Side-chain swaps in a minibinder against RimP

The target is ribosome maturation factor RimP from Actinomycetota.

Target sequence: MPGQPLKEMETRLEDLIEPLVTEAGLCLVSVDVERRGKRLVVGVTLDRQGGIDIETCAQMSEEISRYLDVENLVDESYHLEVESPGLQRVLRKPREYRCFLGREVEVILRQAFEGRQKMLGRLKAADDAGMTVVAEGEELSFPYEAVKKTRLYFESPW

Starting binder sequence: QTEDERMIERAREFAKDRASEEVLELIKEARVEGDRVIFLIPEKDYNFVVPIVLGELKIIVRIEEK

Folding the sequences together gives this model.
């Protein structure tokens, strides 16, 4: 009952926001709608090759906010958060992978494949069924069902 | 130095390459809210937020209540 509308709202917002983001030369990583206390929070994660900065997030937040108002898709009070994906983001949905082609990722498999359960490589390709990583010069393809976790690789400065 | 001050320092260091000098100069103060640092920018219609849990280091523009 109550939880179902938020997931449906996420999908509708993704469809609505995607063209706006693409027109700006950015990639829509995800839309996440949740309640924090009594307040609805609409989170929009964006990316750009070379990184995204606060000014770009601010510009997009203004454009997205206006677009949501015109479409009247959120008819209660909410906070809008437009954000970068995070240095070590775990990729959650297959659709997210398309934004990170060419990026270094750490892939953890549910079961070891040829003696390796964890590998570091470059994300080469992804579609609805699976992903391809280049690890140690070798192209390896896995269905998402075989993947426990894929995260953006960033060596911590801390 | 307090824990909050250490968190704010980390957030500023993370933000240096992710914001223009103009935006950085407009930050009036910083507050800690749980594991997030909120940079208040009165001249703008948004807040600049940095969560500092290592795996979630990112920039967030938050527009309050619409």
């Amino acid at each position: 009952m109550p939880g179902q509308p938020l997931k449906e709202m996420e999908t509708r917002l993704e469809d609505l926001i995607e063209p706006l983001v693409t027109e700006a030369g950015l990639c829509l990583v995800s839309v996440d709608v949740e309640r924090r206390g009594k307040r609805l929070v609409v989170g929009v994660t964006l990316d750009r090759q070379g990184g995204i900065d606060i000014e770009t997030c601010a510009q997009m937040s203004e454009e997205i906010s206006r677009y949501l108002d015109v479409e009247n898709l959120v008819d209660e009070s909410y906070h809008l958060e437009v954000e970068s994906p995070g240095l070590q983001r775990v990729l959650r949905k297959p659709r997210e992978y398309r934004c990170f082609l060419g990026r270094e990722v750490e892939v953890i498999l549910r079961q070891a494949f040829e003696g390796r359960q964890k590998m570091l490589g470059r994300l080469k390709a992804a579609d609805d069924a699976g992903m391809t990583v280049v690890a140690e010069g070798e192209e390896l393809s896995f269905p998402y069902e075989a993947v426990k976790k894929t995260r953006l690789y960033f060596e911590s400065p801390w | 130095q307090t824990e909050d001050e250490r968190m704010i320092e980390r957030a500023r260091e993370f933000a240096k390459d992710r914001a223009s000098e103009e935006v950085l100069e407009l930050i009036k103060e910083a507050r800690v809210e749980g594991d997030r640092v909120i940079f208040l920018i009165p001249e703008k219609d948004y807040n600049f937020v940095v969560p500092i849990v290592l795996g979630e280091l990112k920039i967030i523009v938050r527009i309050e209540e619409k």

All structures and outcomes here are computed predictions of the interface, not measurements.

The first mutant changes the binder's Asp17 to Thr, Glu43 to Arg and Pro51 to Thr, and the predicted complex is far tighter. None of these positions holds a lasting contact with RimP before or after, so the effect is presumably indirect, and no single swap can take the credit. Elsewhere, binder Phe48 gains target Ala58 as binder Tyr46 loses it, binder Val50 meets target Ile54, and binder Glu56 forms a backbone hydrogen bond with target Leu87. Binder Arg36 leaves the like-charged target Arg36, also giving up a salt bridge to target Glu81. This mutant becomes the baseline, the design on which further swaps are made and judged.

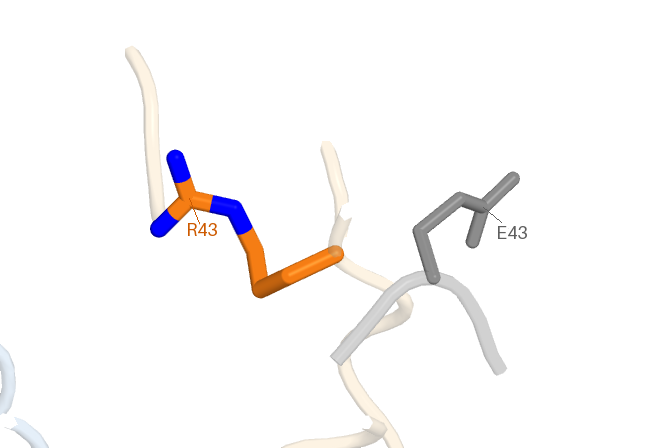
The Glu43 to Arg swap, old side chain gray and new orange; target residues, blue in close-ups, are too distant to appear here. These views use one predicted model apiece and draw its polar contacts as dashes; only those that persist from model to model count as bonds in the text.

For Val23 to Lys, in the binder's second helix, the computed result is weaker binding. Valine only grazes target Glu55, whereas lysine lies against it, though without a salt bridge. Binder Ile59 and Val61 also lose some packing, but the contacts give no firm cause. Valine stays.

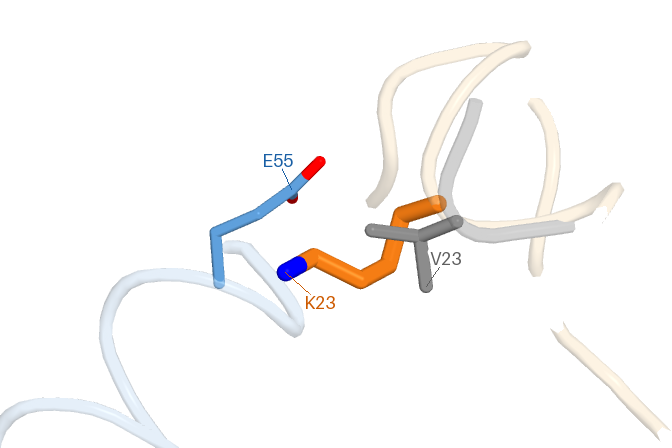
Binder Val23 to Lys, beside target Glu55.

What Ile60 to Lys does to predicted binding is essentially nothing. On the binder's fourth strand, isoleucine rests across target Glu81 and Glu83; lysine lets go of Glu81 and forms a salt bridge with Glu83. That looks like an even trade, and the baseline stands.

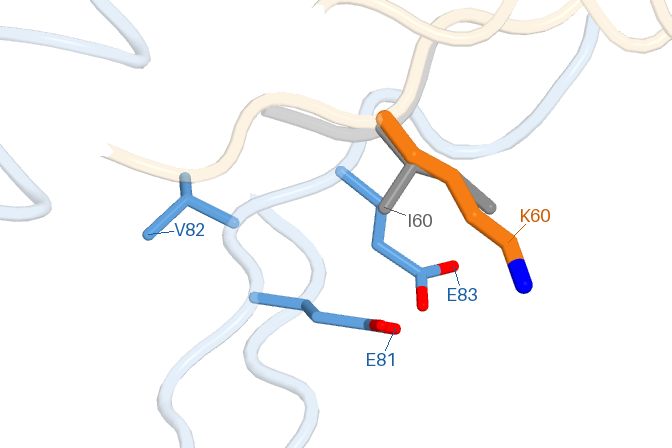
Binder Ile60 to Lys, with target Glu81, Val82 and Glu83.

Taken alone, the Ile59 to Met mutant is expected to bind about as tightly as the baseline. Methionine exchanges packing against target Cys57 and Ser84 for target Ile52, while keeping the contact with target Ile54 and the backbone hydrogen bonds to Ser84. Those retained features may be what matters here. The swap is not kept.

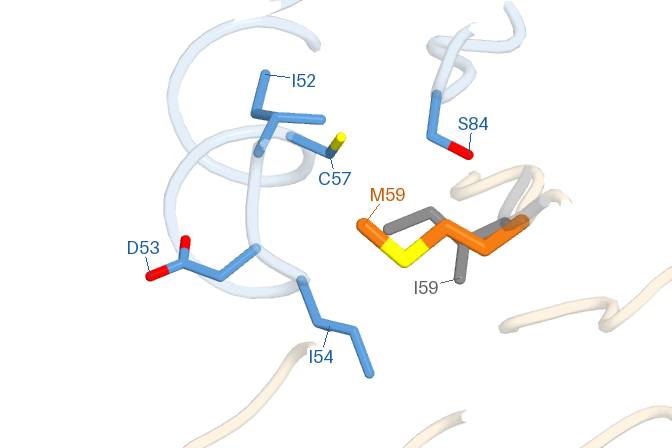
Binder Ile59 to Met, among target Ile52, Asp53, Ile54, Cys57 and Ser84.

Modelling suggests that Ser20 to Ala, Leu57 to Gln and Ile59 to His together leave recognition of the target about the same. Binder position 20 makes no stable contact either way. Gln57 still touches target Leu87 but loses leucine's backbone bond to it, along with the contacts to target Phe154, Ser156 and Trp158. His59 keeps isoleucine's partners, reaches target Ile52 and adds a side-chain hydrogen bond to target Ser84. Gains and losses may cancel, and none of the swaps is carried forward.

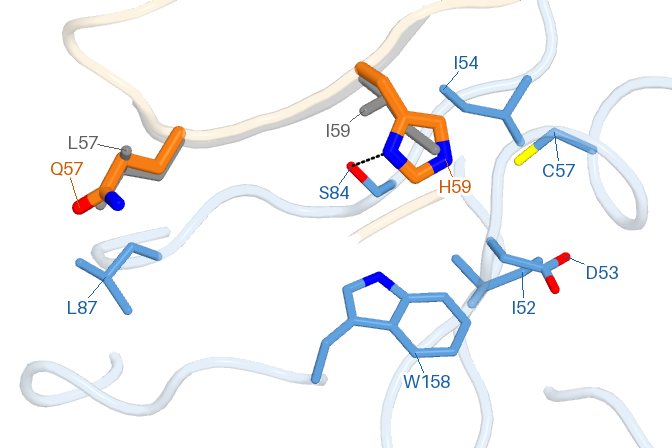
Binder Ile59 to His and Leu57 to Gln, with target residues including Ile54, Ser84, Leu87 and Trp158.

When Lys58 to Gln is introduced, the predicted complex is about as tight as before. Lysine's salt bridge to target Glu83 gives way to hydrogen bonds with that glutamate and the backbone of target Ser84, plus contact with target Gly86. A neutral hydrogen-bond donor can apparently stand in for the charge, but lysine remains in the baseline.

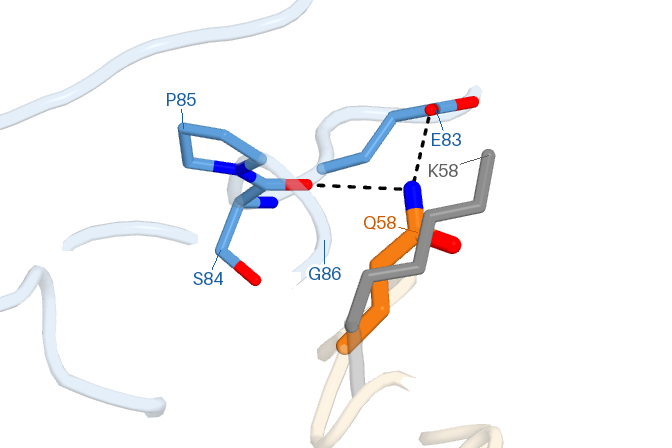
Binder Lys58 to Gln, alongside target Glu83 through Gly86.

Computed binding for Tyr46 to Phe is practically unaltered. The tyrosine, on the binder's third strand, only brushes target Glu62. Phenylalanine sits more fully against it while binder Ile63 loses it, so the hydroxyl seems to matter little in this baseline. Tyrosine is retained.

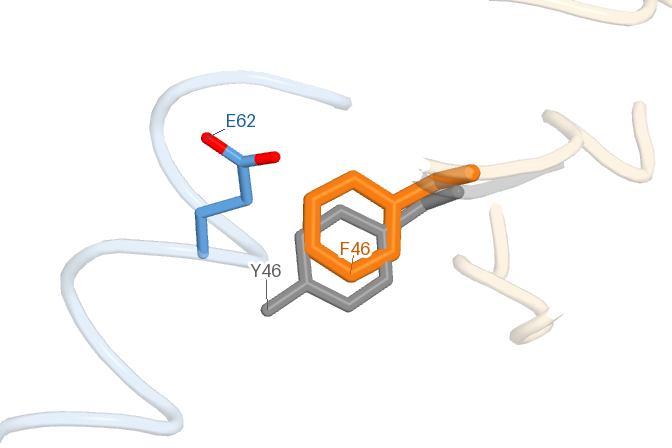
Binder Tyr46 to Phe, next to target Glu62.

The combined effect of Leu57 to Met, Lys58 to Met and Ile59 to Val is to reduce predicted binding sharply. Met57 loses the backbone bond to target Leu87 and the contacts with target Phe154, Ser156 and Trp158. Met58 touches target Glu83 but cannot pair with its charge, and the shorter Val59 keeps its backbone bonds but packs only against target Ile54. Weakening neighbouring positions along the strand probably adds up, though their shares cannot be separated. The mutant is dropped.

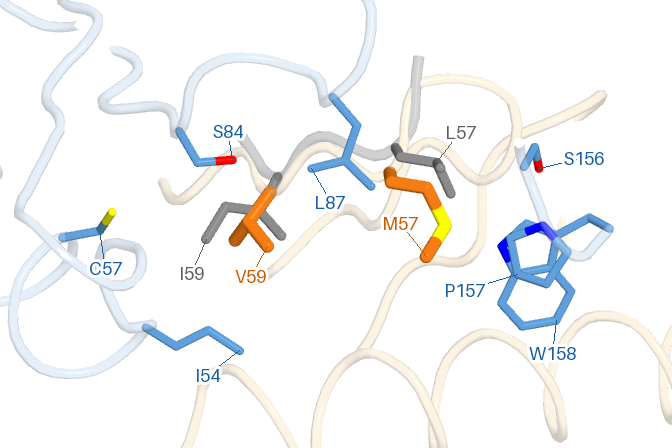
Binder Ile59 to Val and Leu57 to Met, with target residues including Ile54, Ser84, Leu87 and Trp158.

On its own, Ile63 to Arg is predicted to bind roughly as well as the baseline. Arginine keeps target Glu62 and loses target Ser61. Binder Ile59 and Val61 shed the same packing as in the Val23 to Lys mutant, which suggests those losses alone do not explain that earlier result. Isoleucine stays.

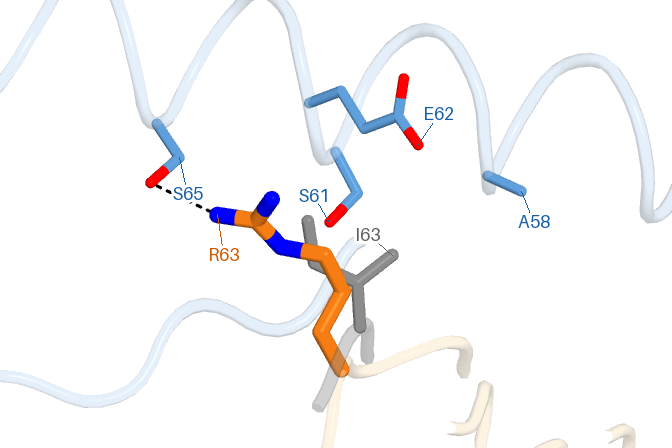
Binder Ile63 to Arg, facing target Ala58, Ser61, Glu62 and Ser65.

The model suggests that Lys58 to Ala hinders recognition. Alanine loses the salt bridge to target Glu83 and merely skims target Ser84 and Gly86, while binder Leu57 loses its backbone bond to target Leu87. Glutamine at position 58 also cost that backbone bond without penalty, so the likelier cause is leaving Glu83 without a polar partner here. Lysine is kept.

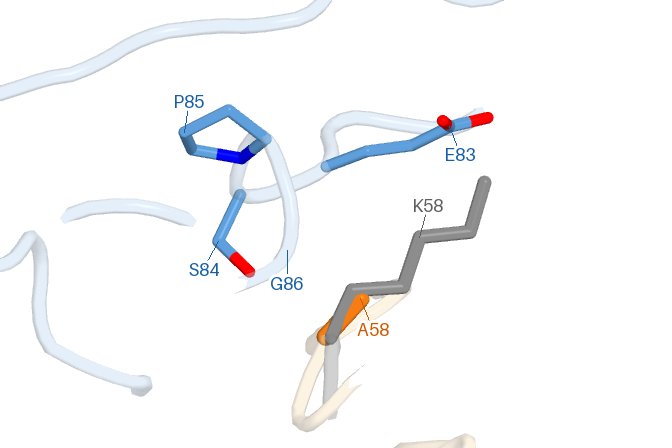
Binder Lys58 to Ala, alongside target Glu83 through Gly86.

With Leu40 to Ala in the binder's second strand, the modelled complex is tighter. Neither side chain has a persistent contact with RimP. Binder Val23 gains target Ile54 and binder Phe48 gains target Glu62, while binder Ile59 and Val61 lose target Cys57 and Ile54, respectively. A smaller side chain may let the binder settle differently, but the contacts do not establish that. This mutant becomes the baseline.

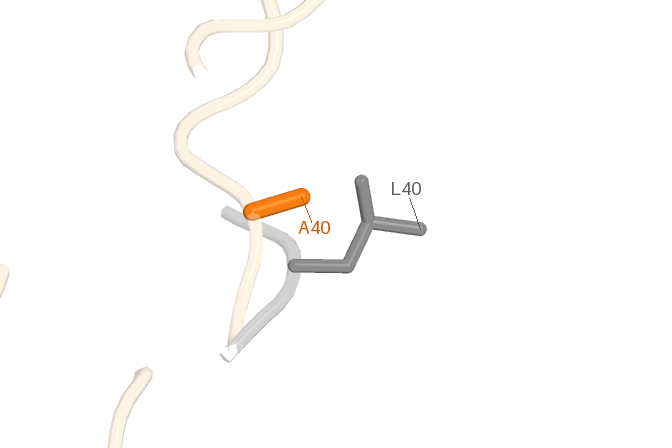
Binder Leu40 to Ala, with no target residue near enough to draw.

Arg10 to Phe, in the binder's first helix, is computed to leave binding much as it was. Either side chain lies against target Trp158, which now touches binder Phe14 in place of binder Leu54. An aromatic ring seems to offer the tryptophan no more than arginine does, and the swap is set aside.

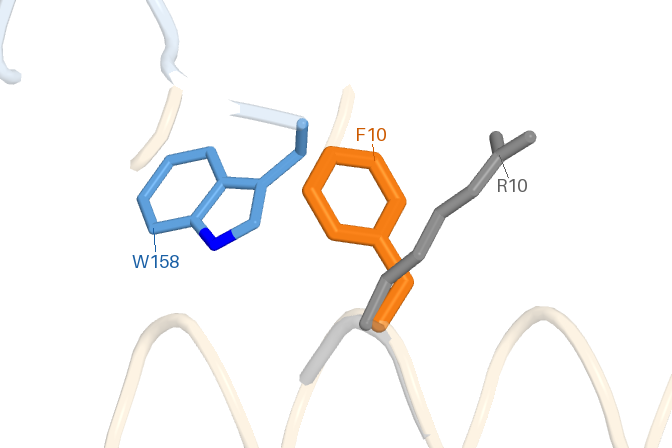
Binder Arg10 to Phe, beside target Trp158.

What Arg18 to Leu, Ala19 to Gln and Lys58 to Leu do together is reduce predicted binding. Leu18 touches target Gly51, giving up target Asp53 and a backbone bond to target Ile54, although Gln19 picks up Asp53 and hydrogen-bonds to the Ile54 backbone. Leu58 forfeits the salt bridge to target Glu83, and binder Glu22 comes near the like-charged target Glu55. The lost bridge echoes the alanine result, but the rearranged loop may contribute too. The baseline holds.

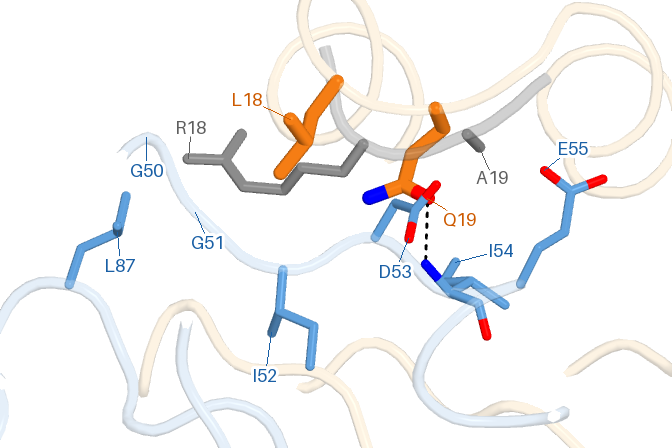
Binder Arg18 to Leu and Ala19 to Gln, with target Gly50 through Glu55 and Leu87.

By itself, the Ser20 to Arg mutant is expected to bind about as tightly as the baseline. In this baseline, serine hydrogen-bonds to target Glu55 through both backbone and side chain. Arginine keeps the backbone bond and substitutes packing for the other, with no salt bridge, so the added charge seems to go unused. Serine stays.

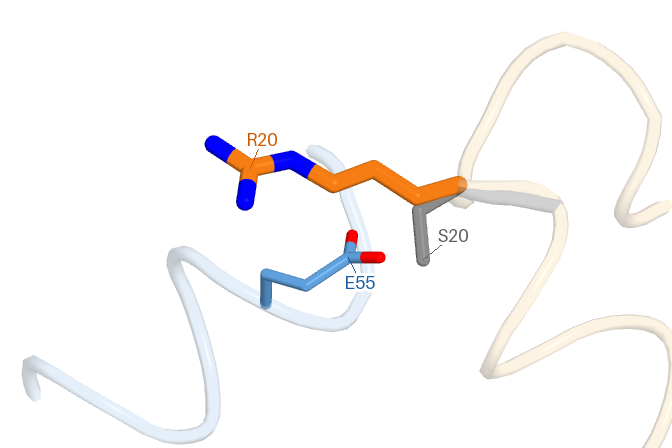
Binder Ser20 to Arg, next to target Glu55.

Modelling indicates that Phe48 to Ser, Leu57 to Arg and Val61 to Arg together greatly hinder recognition. Ser48 hardly reaches target Ala58 and loses target Glu62. Arg57 loses target Phe154 and the backbone bond to target Leu87. Arg61 gains a salt bridge to target Glu62 but leaves target Cys57. The new charge pair probably cannot repay so much lost hydrophobic packing, and the mutant is discarded.

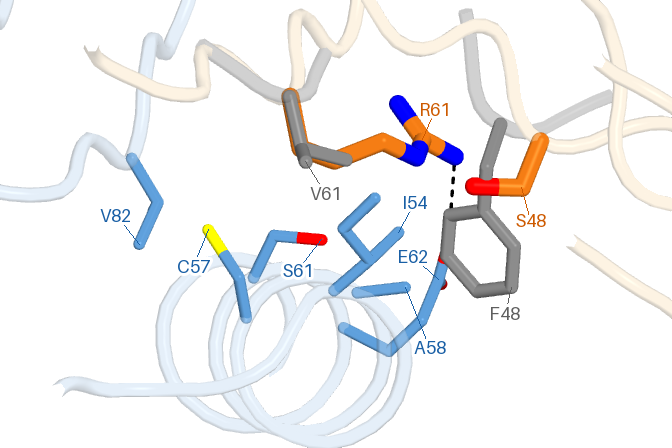
Binder Val61 to Arg and Phe48 to Ser, with target residues including Cys57, Ala58, Glu62 and Val82.

When Arg10 to Leu is introduced, the predicted complex is essentially no tighter or weaker. Leucine rests on target Trp158 as arginine and phenylalanine do, which suggests that neither charge nor aromaticity is required here. Arginine remains.

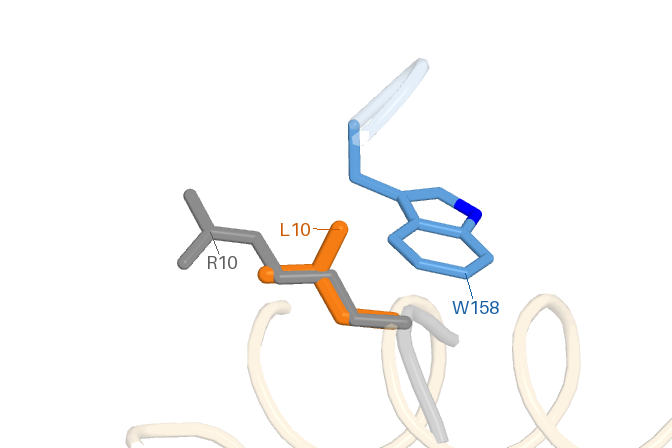
Binder Arg10 to Leu, beside target Trp158.

For Phe48 to Leu, computed binding is weaker. Leucine still contacts target Ala58 but no longer extends to target Glu62, a helical turn away, and other contacts are unchanged. Hydrophobicity alone thus appears insufficient, and the ring's breadth probably helps it cover the target helix. Phenylalanine is kept.

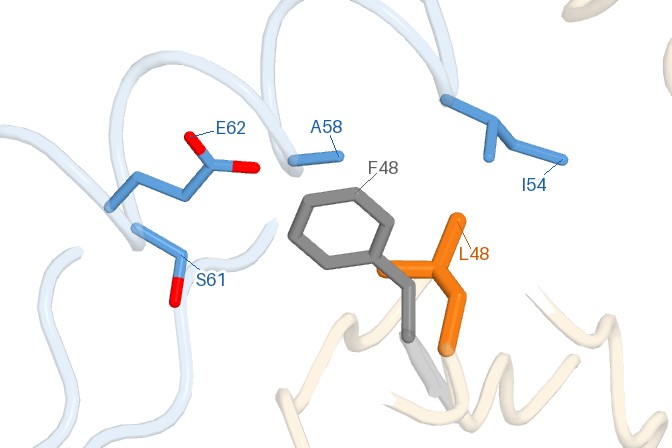
Binder Phe48 to Leu, facing target Ile54, Ala58, Ser61 and Glu62.

Taken together, Val50 to Trp, Gly55 to Ser and Ile60 to Lys give a mutant predicted to bind far less tightly than the baseline. Trp50 spreads from target Ile54 onto Cys57 and Ala58, and binder Val61 loses that alanine. Ser55, like glycine, only grazes target Gln88, and Lys60 forms a salt bridge with target Glu81. Since the lysine swap was neutral on an earlier baseline, crowding by tryptophan or loss of a flexible loop glycine is the likelier cause, though neither is isolated. These swaps are not adopted.

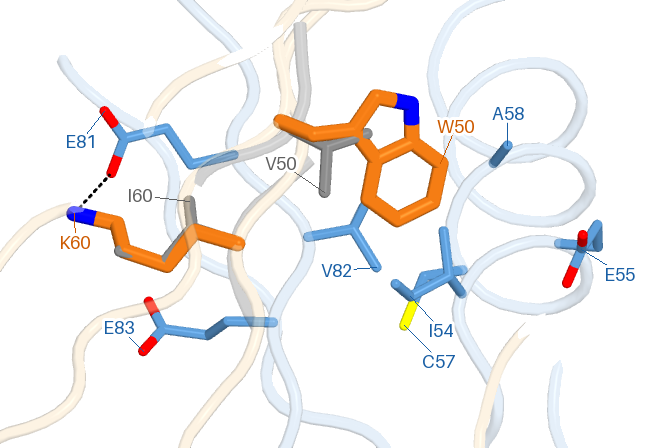
Binder Ile60 to Lys and Val50 to Trp, with target residues including Ile54, Cys57, Ala58, Glu81 and Glu83.

The best design overall carries Asp17 to Thr, Leu40 to Ala, Glu43 to Arg and Pro51 to Thr. It is predicted to bind far better than the start, and its interface is modelled with confidence.

Final binder sequence: QTEDERMIERAREFAKTRASEEVLELIKEARVEGDRVIFAIPRKDYNFVVTIVLGELKIIVRIEEK

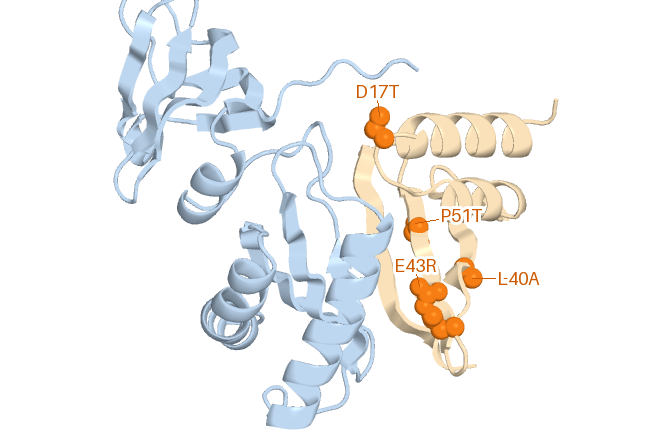
The final complex, target pale blue and binder pale orange, with side chains that differ from the start as orange spheres.

The predictions favor a binder strand that pairs with RimP's backbone, here through binder Leu57, Ile59 and Val61 bonding to target Leu87, Ser84 and Val82. Beside it, they favor hydrophobic cover for the target helix, with binder Ala19, Val23, Val50 and Ile59 around target Ile54, binder Val61 on target Cys57 and Ala58, and an aromatic ring at binder position 48 spanning target Ala58 and Glu62. Binder Arg18 and Ser20 hydrogen-bond to the start of that helix, and binder Leu57 meets target Phe154 and Trp158. Binder position 58 does best with a polar partner for target Glu83, either lysine or glutamine.

Binder positions 10, 20, 46, 59, 60 and 63 tolerate the single swaps tried, without predicted gain. The predictions argue against lysine at 23, a smaller side chain at 48, a nonpolar one at 58, replacing several interface hydrophobics with polar residues at once, and the combination that puts tryptophan at 50 and serine at 55. Simply placing a positive charge near the target's glutamates brings no modelled benefit. The gains come from swaps outside the direct contacts, so the predictions favor preserving the binding face while adjusting the scaffold that presents it.